# Substitutions in a nanobody against a DUF4224 protein

The target is a DUF4224 domain-containing protein from Xanthomonadales, possibly represented here by just one domain. The site spans helices and adjoining loops, mixing hydrophobic side chains with charged ones.

Target sequence: MSIALTREEIADLTRCKLKAGQCAFLRKNGIRHYVDAHGWPVVTRAAVEGDHDQAQAPMRWKSNKAA

Starting nanobody (VHH): QVQLQESGGGLVQAGGSLRLSCAASGSDVRILYMGWYRQAPGKEREFVAGILLRTSTSYADSVKGRFTISRDNAKNTVYLQMNSLKPEDTAVYYCAVRVLFLDPSISPRDRMKNYWGQGTQVTVSS

A model of the two together, with the target as the first chain:
Amino acid sequence: MSIALTREEIADLTRCKLKAGQCAFLRKNGIRHYVDAHGWPVVTRAAVEGDHDQAQAPMRWKSNKAA
Amino acid sequence: QVQLQESGGGLVQAGGSLRLSCAASGSDVRILYMGWYRQAPGKEREFVAGILLRTSTSYADSVKGRFTISRDNAKNTVYLQMNSLKPEDTAVYYCAVRVLFLDPSISPRDRMKNYWGQGTQVTVSS
Repeated sequence: MSIALTREEIADLTRCKLKAGQCAFLRKNGIRHYVDAHGWPVVTRAAVEGDHDQAQAPMRWKSNKAA
Repeated sequence: QVQLQESGGGLVQAGGSLRLSCAASGSDVRILYMGWYRQAPGKEREFVAGILLRTSTSYADSVKGRFTISRDNAKNTVYLQMNSLKPEDTAVYYCAVRVLFLDPSISPRDRMKNYWGQGTQVTVSS
């Protein structure tokens, strides 16, 4: 399993097929990403899932209502 | 906000099957992750299966080959097909969902939130 999302997964996340729209969506929504040499966004799985290995949220998620 | 509705739990004999469902509802959300966790009496809640976006699935070792997670994107519903059930699968099963809020009035740093369902009991008798 790759550390980064696939092109298809990024298109699914952003509902955009082209790099400009994808990057605009990621910036607008505060989603951590990098831009490769050809202008395509690179998004780690951790940026979307939360850090399963280091953060508590995905493994010990709390109800927002309880906070 | 987001509401989760779980269903499909119940009593089943060992070797049997159940299918759990969890429907996520809310306006202006993008579902990032849906998964299932379980908690048996006296034990900590443990991961069972998850699906990231549309296709990236993962499973706990104890359920691989027996359980299948799937997602209906049109309904924002996740399913857990549980086959070859064993008494040790007895637990309360919780749906967990991570969403991205698309509402522009929410600060970008606050747009990702996690939600838990209320839980559904699965009991596997010998």

All structures and outcomes here are computed, and none has been tested experimentally. Numbering is sequential along each chain, and residues belong to the nanobody unless labelled as the target's. Each variant is compared with its parent, the best design so far.

## R30->I and R54->K

With R30->I in CDR1 and R54->K in CDR2, the modelled interface holds about level. I30 still touches target F25 but loses arginine's hydrogen bond to the target L13 backbone, and K54 gives up the salt bridge to target D12. Both arginines sat near target R15, so reduced repulsion may offset these losses. The parent stays.

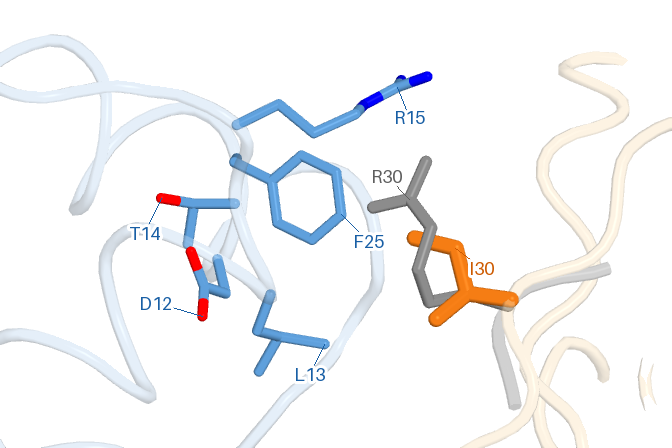
R30->I near target L13, R15 and F25, with the old side chain gray, the new one orange and target residues blue. Here and below, any dashes link polar atoms that lie close in one sampled model; the description keeps to bonds found in a majority of the models.

## L32->Q and V97->D

Combining L32->Q in CDR1 with V97->D in CDR3 comes out behind in the prediction. Q32 still meets target V48, probably a poor partner for a polar amide, while D97 only grazes target H52. The nanobody shifts toward that histidine, and R30 and L102 leave target F25. Neither substitution is kept.

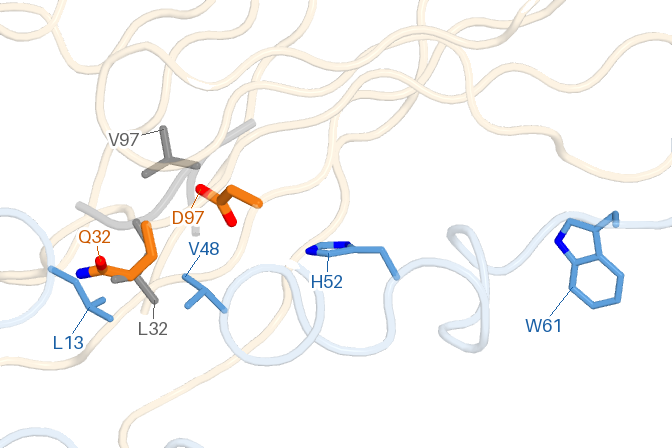
L32->Q and V97->D with target V48, H52 and W61.

## S56->T and P104->D

The modelled interface improves with S56->T in CDR2 and P104->D in CDR3. Position 56 switches its hydrogen bond from target R45 to target E9. Where proline made no lasting contact, D104 forms a salt bridge with target K28. Either change could account for the gain, and this variant becomes the parent.

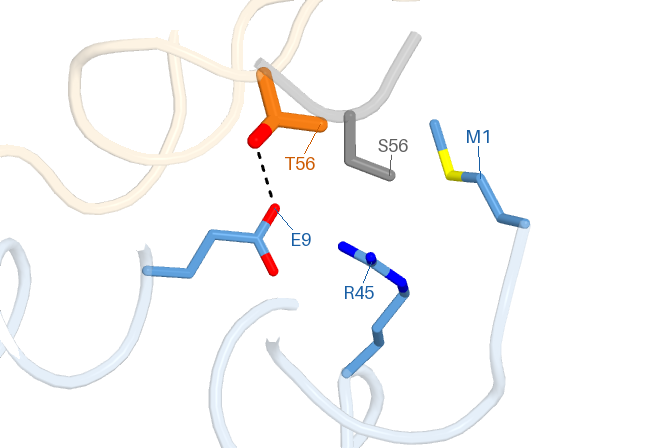
S56->T with target E9 and R45.

## L53->V and L100->W

L53->V in CDR2 with L100->W in CDR3 is expected to be a much weaker binder. In the parent, L53 rests against target E9 and L13, and L100 against target F25 and N29. The variant cannot be placed reliably, perhaps because valine is too short or tryptophan too bulky. Both leucines stay.

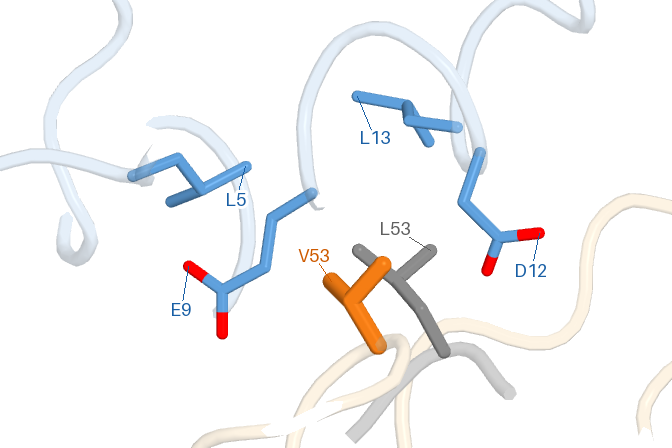
L53->V with target L5, E9 and L13.

## L100->N and N114->L

The CDR3 pair L100->N and N114->L falls far behind in the prediction and is dropped. It removes a hydrophobic partner from target F25 and replaces the asparagine lying against target W61. No dependable pose emerges to show which matters more.

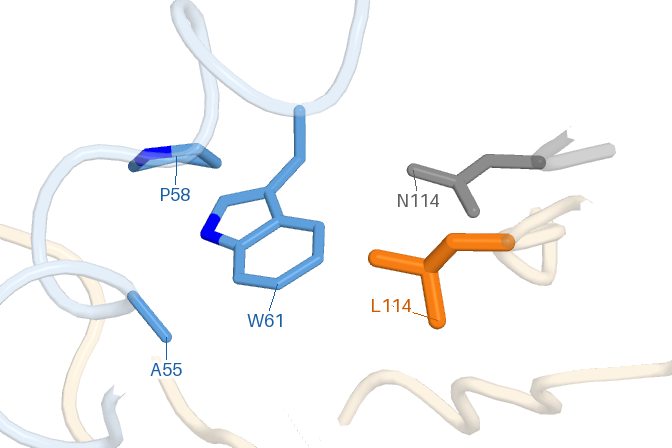
N114->L with target P58 and W61.

## T55->K and M112->Q

T55->K in CDR2 plus M112->Q in CDR3 comes out ahead in the prediction. T55 had no stable partner, whereas the longer, positive lysine reaches target E8 in a salt bridge. Q112 trades methionine's contact with target I31 for a hydrogen bond to the target A47 backbone. The pose shifts and R98 leaves target W61, but the new polar contacts plausibly outweigh that. Both substitutions carry forward.

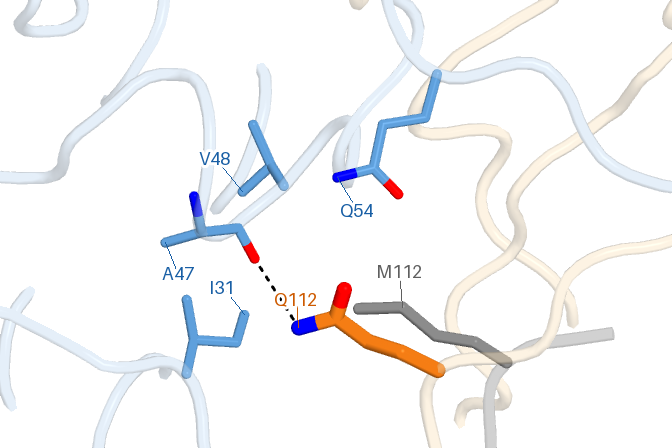
M112->Q with target I31 and A47.

## R30->E and R98->Y

With R30->E and the CDR3 substitution R98->Y, the modelled interface deteriorates. E30 turns repulsion from target R15 into a salt bridge, but loses the contacts with target L13 and F25. Y98 lies against target I31 and V48 without arginine's hydrogen bond to the latter's backbone. The nanobody binds in a different modelled pose, and the parent stands.

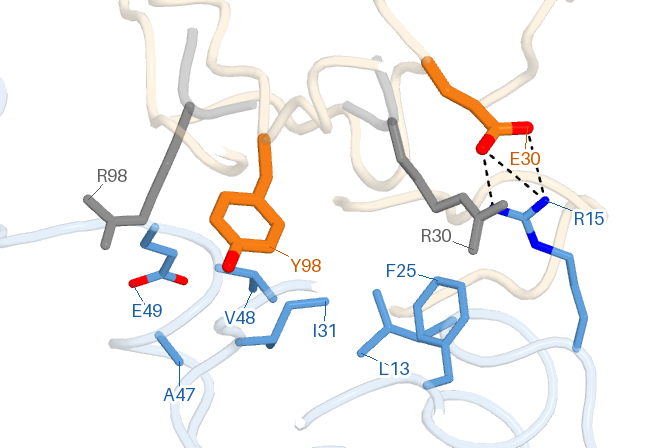
R98->Y and R30->E with target R15, F25, I31 and V48.

## K55->T and R98->Y

Pairing K55->T with R98->Y gives an expected weaker binder, also set aside. The salt bridge to target E8 disappears. Tyrosine covers target V48, E49 and G50 but again lacks the backbone hydrogen bond, and in the shifted pose Q112 releases target A47. Surface coverage apparently does not replace these polar links.

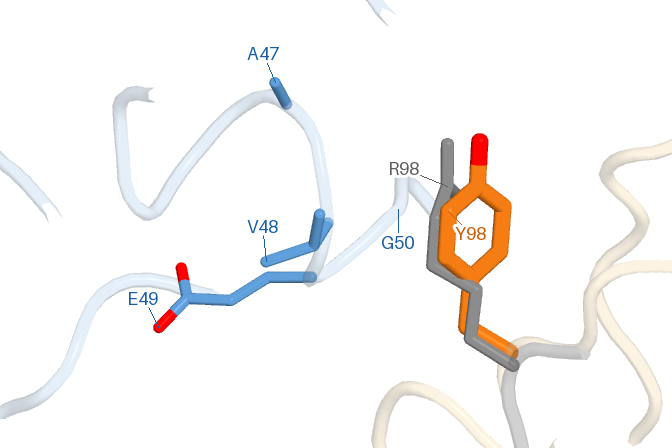
R98->Y with target V48, E49 and G50, the old binder laid onto the new pose.

## R30->W and T56->K

The modelled interface deteriorates sharply with R30->W and T56->K. W30 lies against target R15 but loses target L13 and F25. K56 merely brushes target E9 and R45, forming no salt bridge to replace threonine's hydrogen bond. The pose shifts, and Q112 swaps target A47 for the target G30 backbone. The parent is retained.

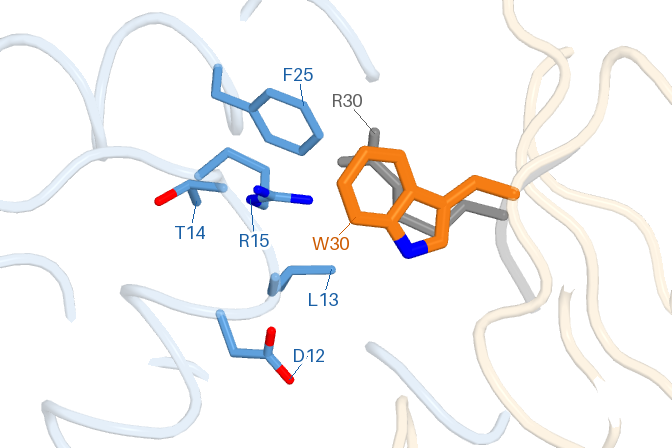
R30->W with target L13, R15 and F25.

## L32->M and L100->R

L32->M with L100->R is expected to bind much more weakly and is discarded. Methionine is a conservative replacement beside target V48, whereas arginine brings charge to the spot against target F25. That makes arginine the likelier cause, though there is no reliable pose to check.

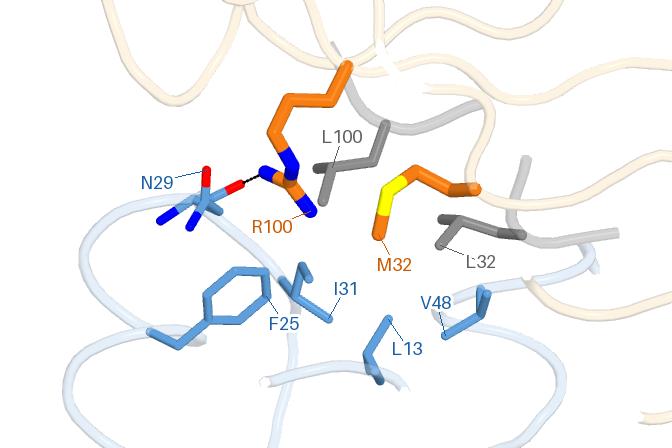
L100->R and L32->M with target F25, N29 and V48.

## R30->D and L100->Q

The prediction puts R30->D with L100->Q far behind, with no trustworthy placement. Aspartate could in principle pair with target R15, but both replaced side chains touched target F25, and their polar replacements probably cover its ring poorly. The parent remains.

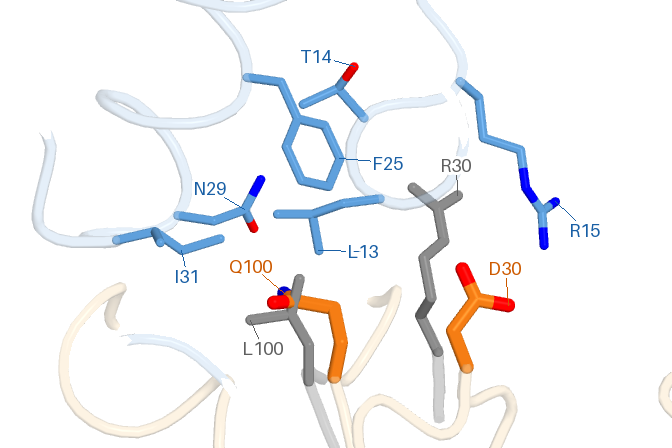
R30->D and L100->Q near target R15 and F25, the variant laid onto the parent's pose.

## T56->I and R111->L

A much weaker binder is expected from T56->I with the CDR3 substitution R111->L. T56 hydrogen-bonds to target E9, and R111 to target N29 and the target K28 backbone. Hydrocarbon side chains cannot make these bonds, which may explain why no clear pose is found. Neither is adopted.

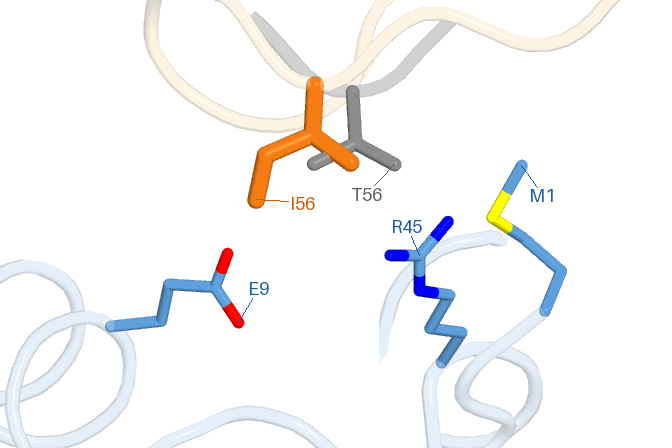
T56->I with target M1, E9 and R45.

## L52->F and T56->S

L52->F and T56->S, both in CDR2, leave the modelled interface essentially unchanged. F52 keeps target V48 while exchanging target R45 and E49 for target L5 and W61. S56 loses target M1 but preserves the hydrogen bond to target E9, suggesting that the hydroxyl is the useful part. The parent stays.

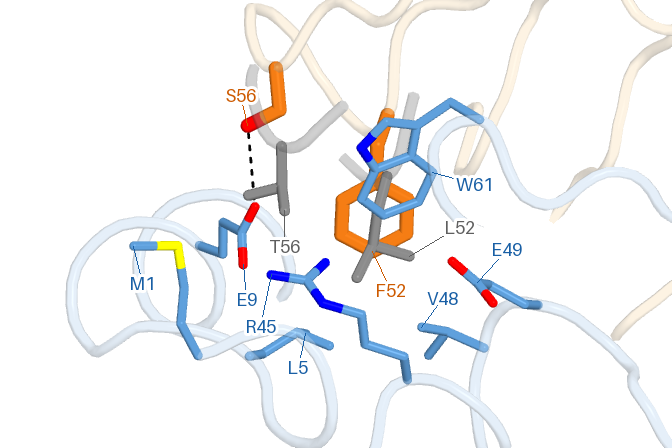
L52->F and T56->S with target L5, E9, V48 and W61.

## Y33->K and L100->Y

Y33->K in CDR1 with L100->Y lands far behind in the prediction and is not kept. Y33 only skimmed target E49, while L100 sat against target F25 and N29. The pose becomes uncertain, as with every earlier L100 replacement, hinting that leucine's size and shape matter alongside its hydrophobicity.

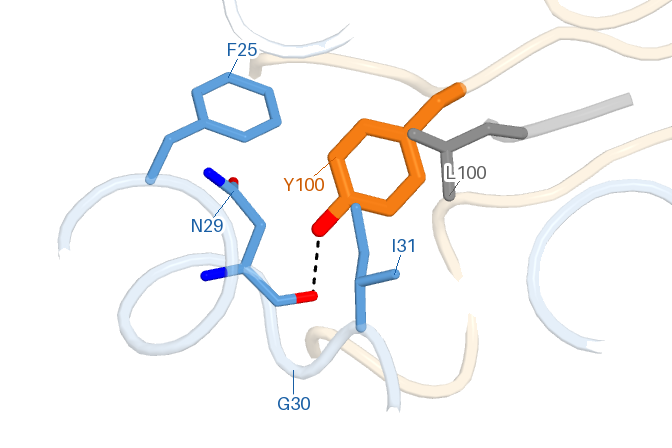
L100->Y with target F25, N29 and I31.

## L52->I and F101->I

With L52->I and the CDR3 substitution F101->I, the modelled interface deteriorates greatly. Local contacts do not explain this: I52 still meets target R45, V48 and E49, and position 101 still grazes target N29. The pose shifts, however, and despite new CDR3 contacts, R54, K55 and Q112 lose their polar links to target D12, E8 and A47. The variant is dropped.

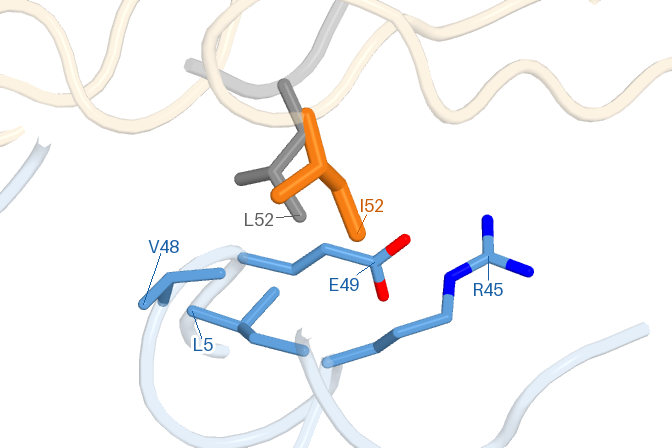
L52->I with target R45, V48 and E49.

## L53->K and R111->L

L53->K with R111->L is expected to be a far weaker binder, leaving the parent in place. Lysine puts charge where leucine touched target L5, E9 and L13, and L111 cannot hydrogen-bond to target K28 or N29. Either might explain the unresolved pose.

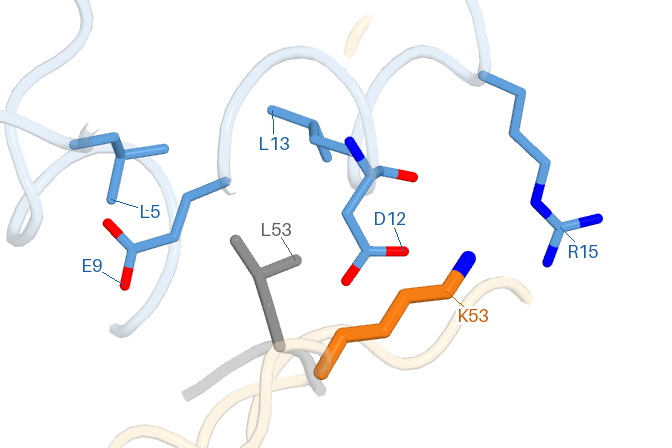
L53->K with target L5, E9 and L13, the variant laid onto the parent's pose.

## L52->G and R111->Q

L52->G with R111->Q comes out far behind in the prediction, again without a credible pose. Glycine removes the side chain resting on target V48. Glutamine can hydrogen-bond, but may be too short to reach R111's partners. Both are discarded.

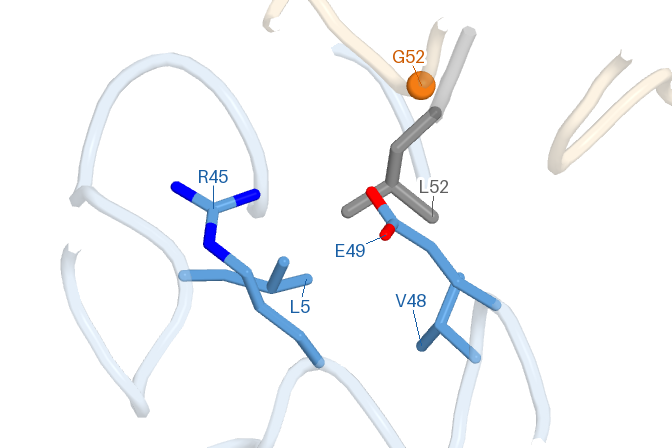
L52->G with target R45, V48 and E49.

## L32->I and Y33->R

The modelled interface improves with the CDR1 pair L32->I and Y33->R. I32 maintains hydrophobic contact with target V48, although L52 loses its own. R33 settles against target E49, which tyrosine only skimmed. Opposite charges may help, but no salt bridge appears, and neither substitution is tested alone. Both are kept.

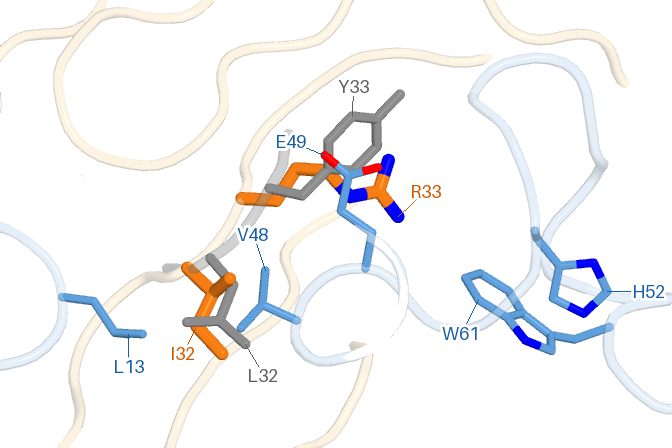
Y33->R and L32->I with target V48 and E49.

## What the predictions favor

That variant is the best overall, carrying L32->I, Y33->R, T55->K, S56->T, P104->D and M112->Q. It comes out far ahead of the start in the prediction, though confidence in its interface is moderate.

Final sequence: QVQLQESGGGLVQAGGSLRLSCAASGSDVRIIRMGWYRQAPGKEREFVAGILLRKTTSYADSVKGRFTISRDNAKNTVYLQMNSLKPEDTAVYYCAVRVLFLDDSISPRDRQKNYWGQGTQVTVSS

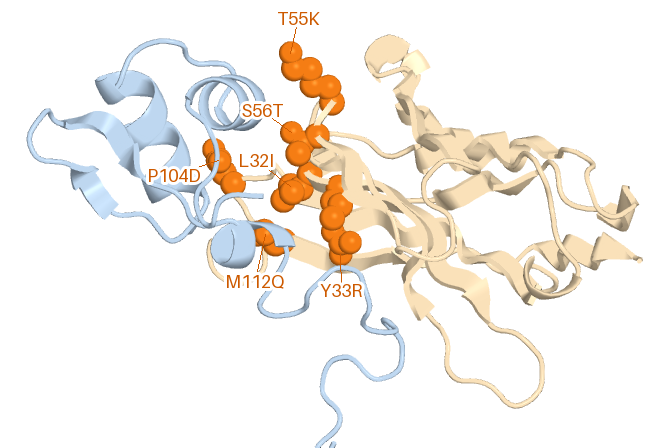
The final complex, target pale blue and nanobody pale orange, with side chains that differ from the start as orange spheres.

Because substitutions came in pairs, preferences at single positions are inferences. The predictions favor medium-sized hydrophobic side chains at the center: L100 and L102 on target F25, L53 on target L13, and I32 on target V48. Position 52 accommodates leucine or phenylalanine.

Around these, they favor complementary charges: K55 for target E8, D104 for target K28, and R33 beside target E49. They also favor a small hydroxyl side chain at 56 for target E9, and long hydrogen-bond donors for the target backbone, with R98 at target V48, R111 at target K28 and Q112 at target A47.

The changes to avoid are those recurring in variants with poorer predictions: replacing L53, L100 or R111, putting tyrosine at 98, or removing the hydroxyl at 56. Even a conservative substitution or a new salt bridge deserves caution when the pose moves and established contacts disappear.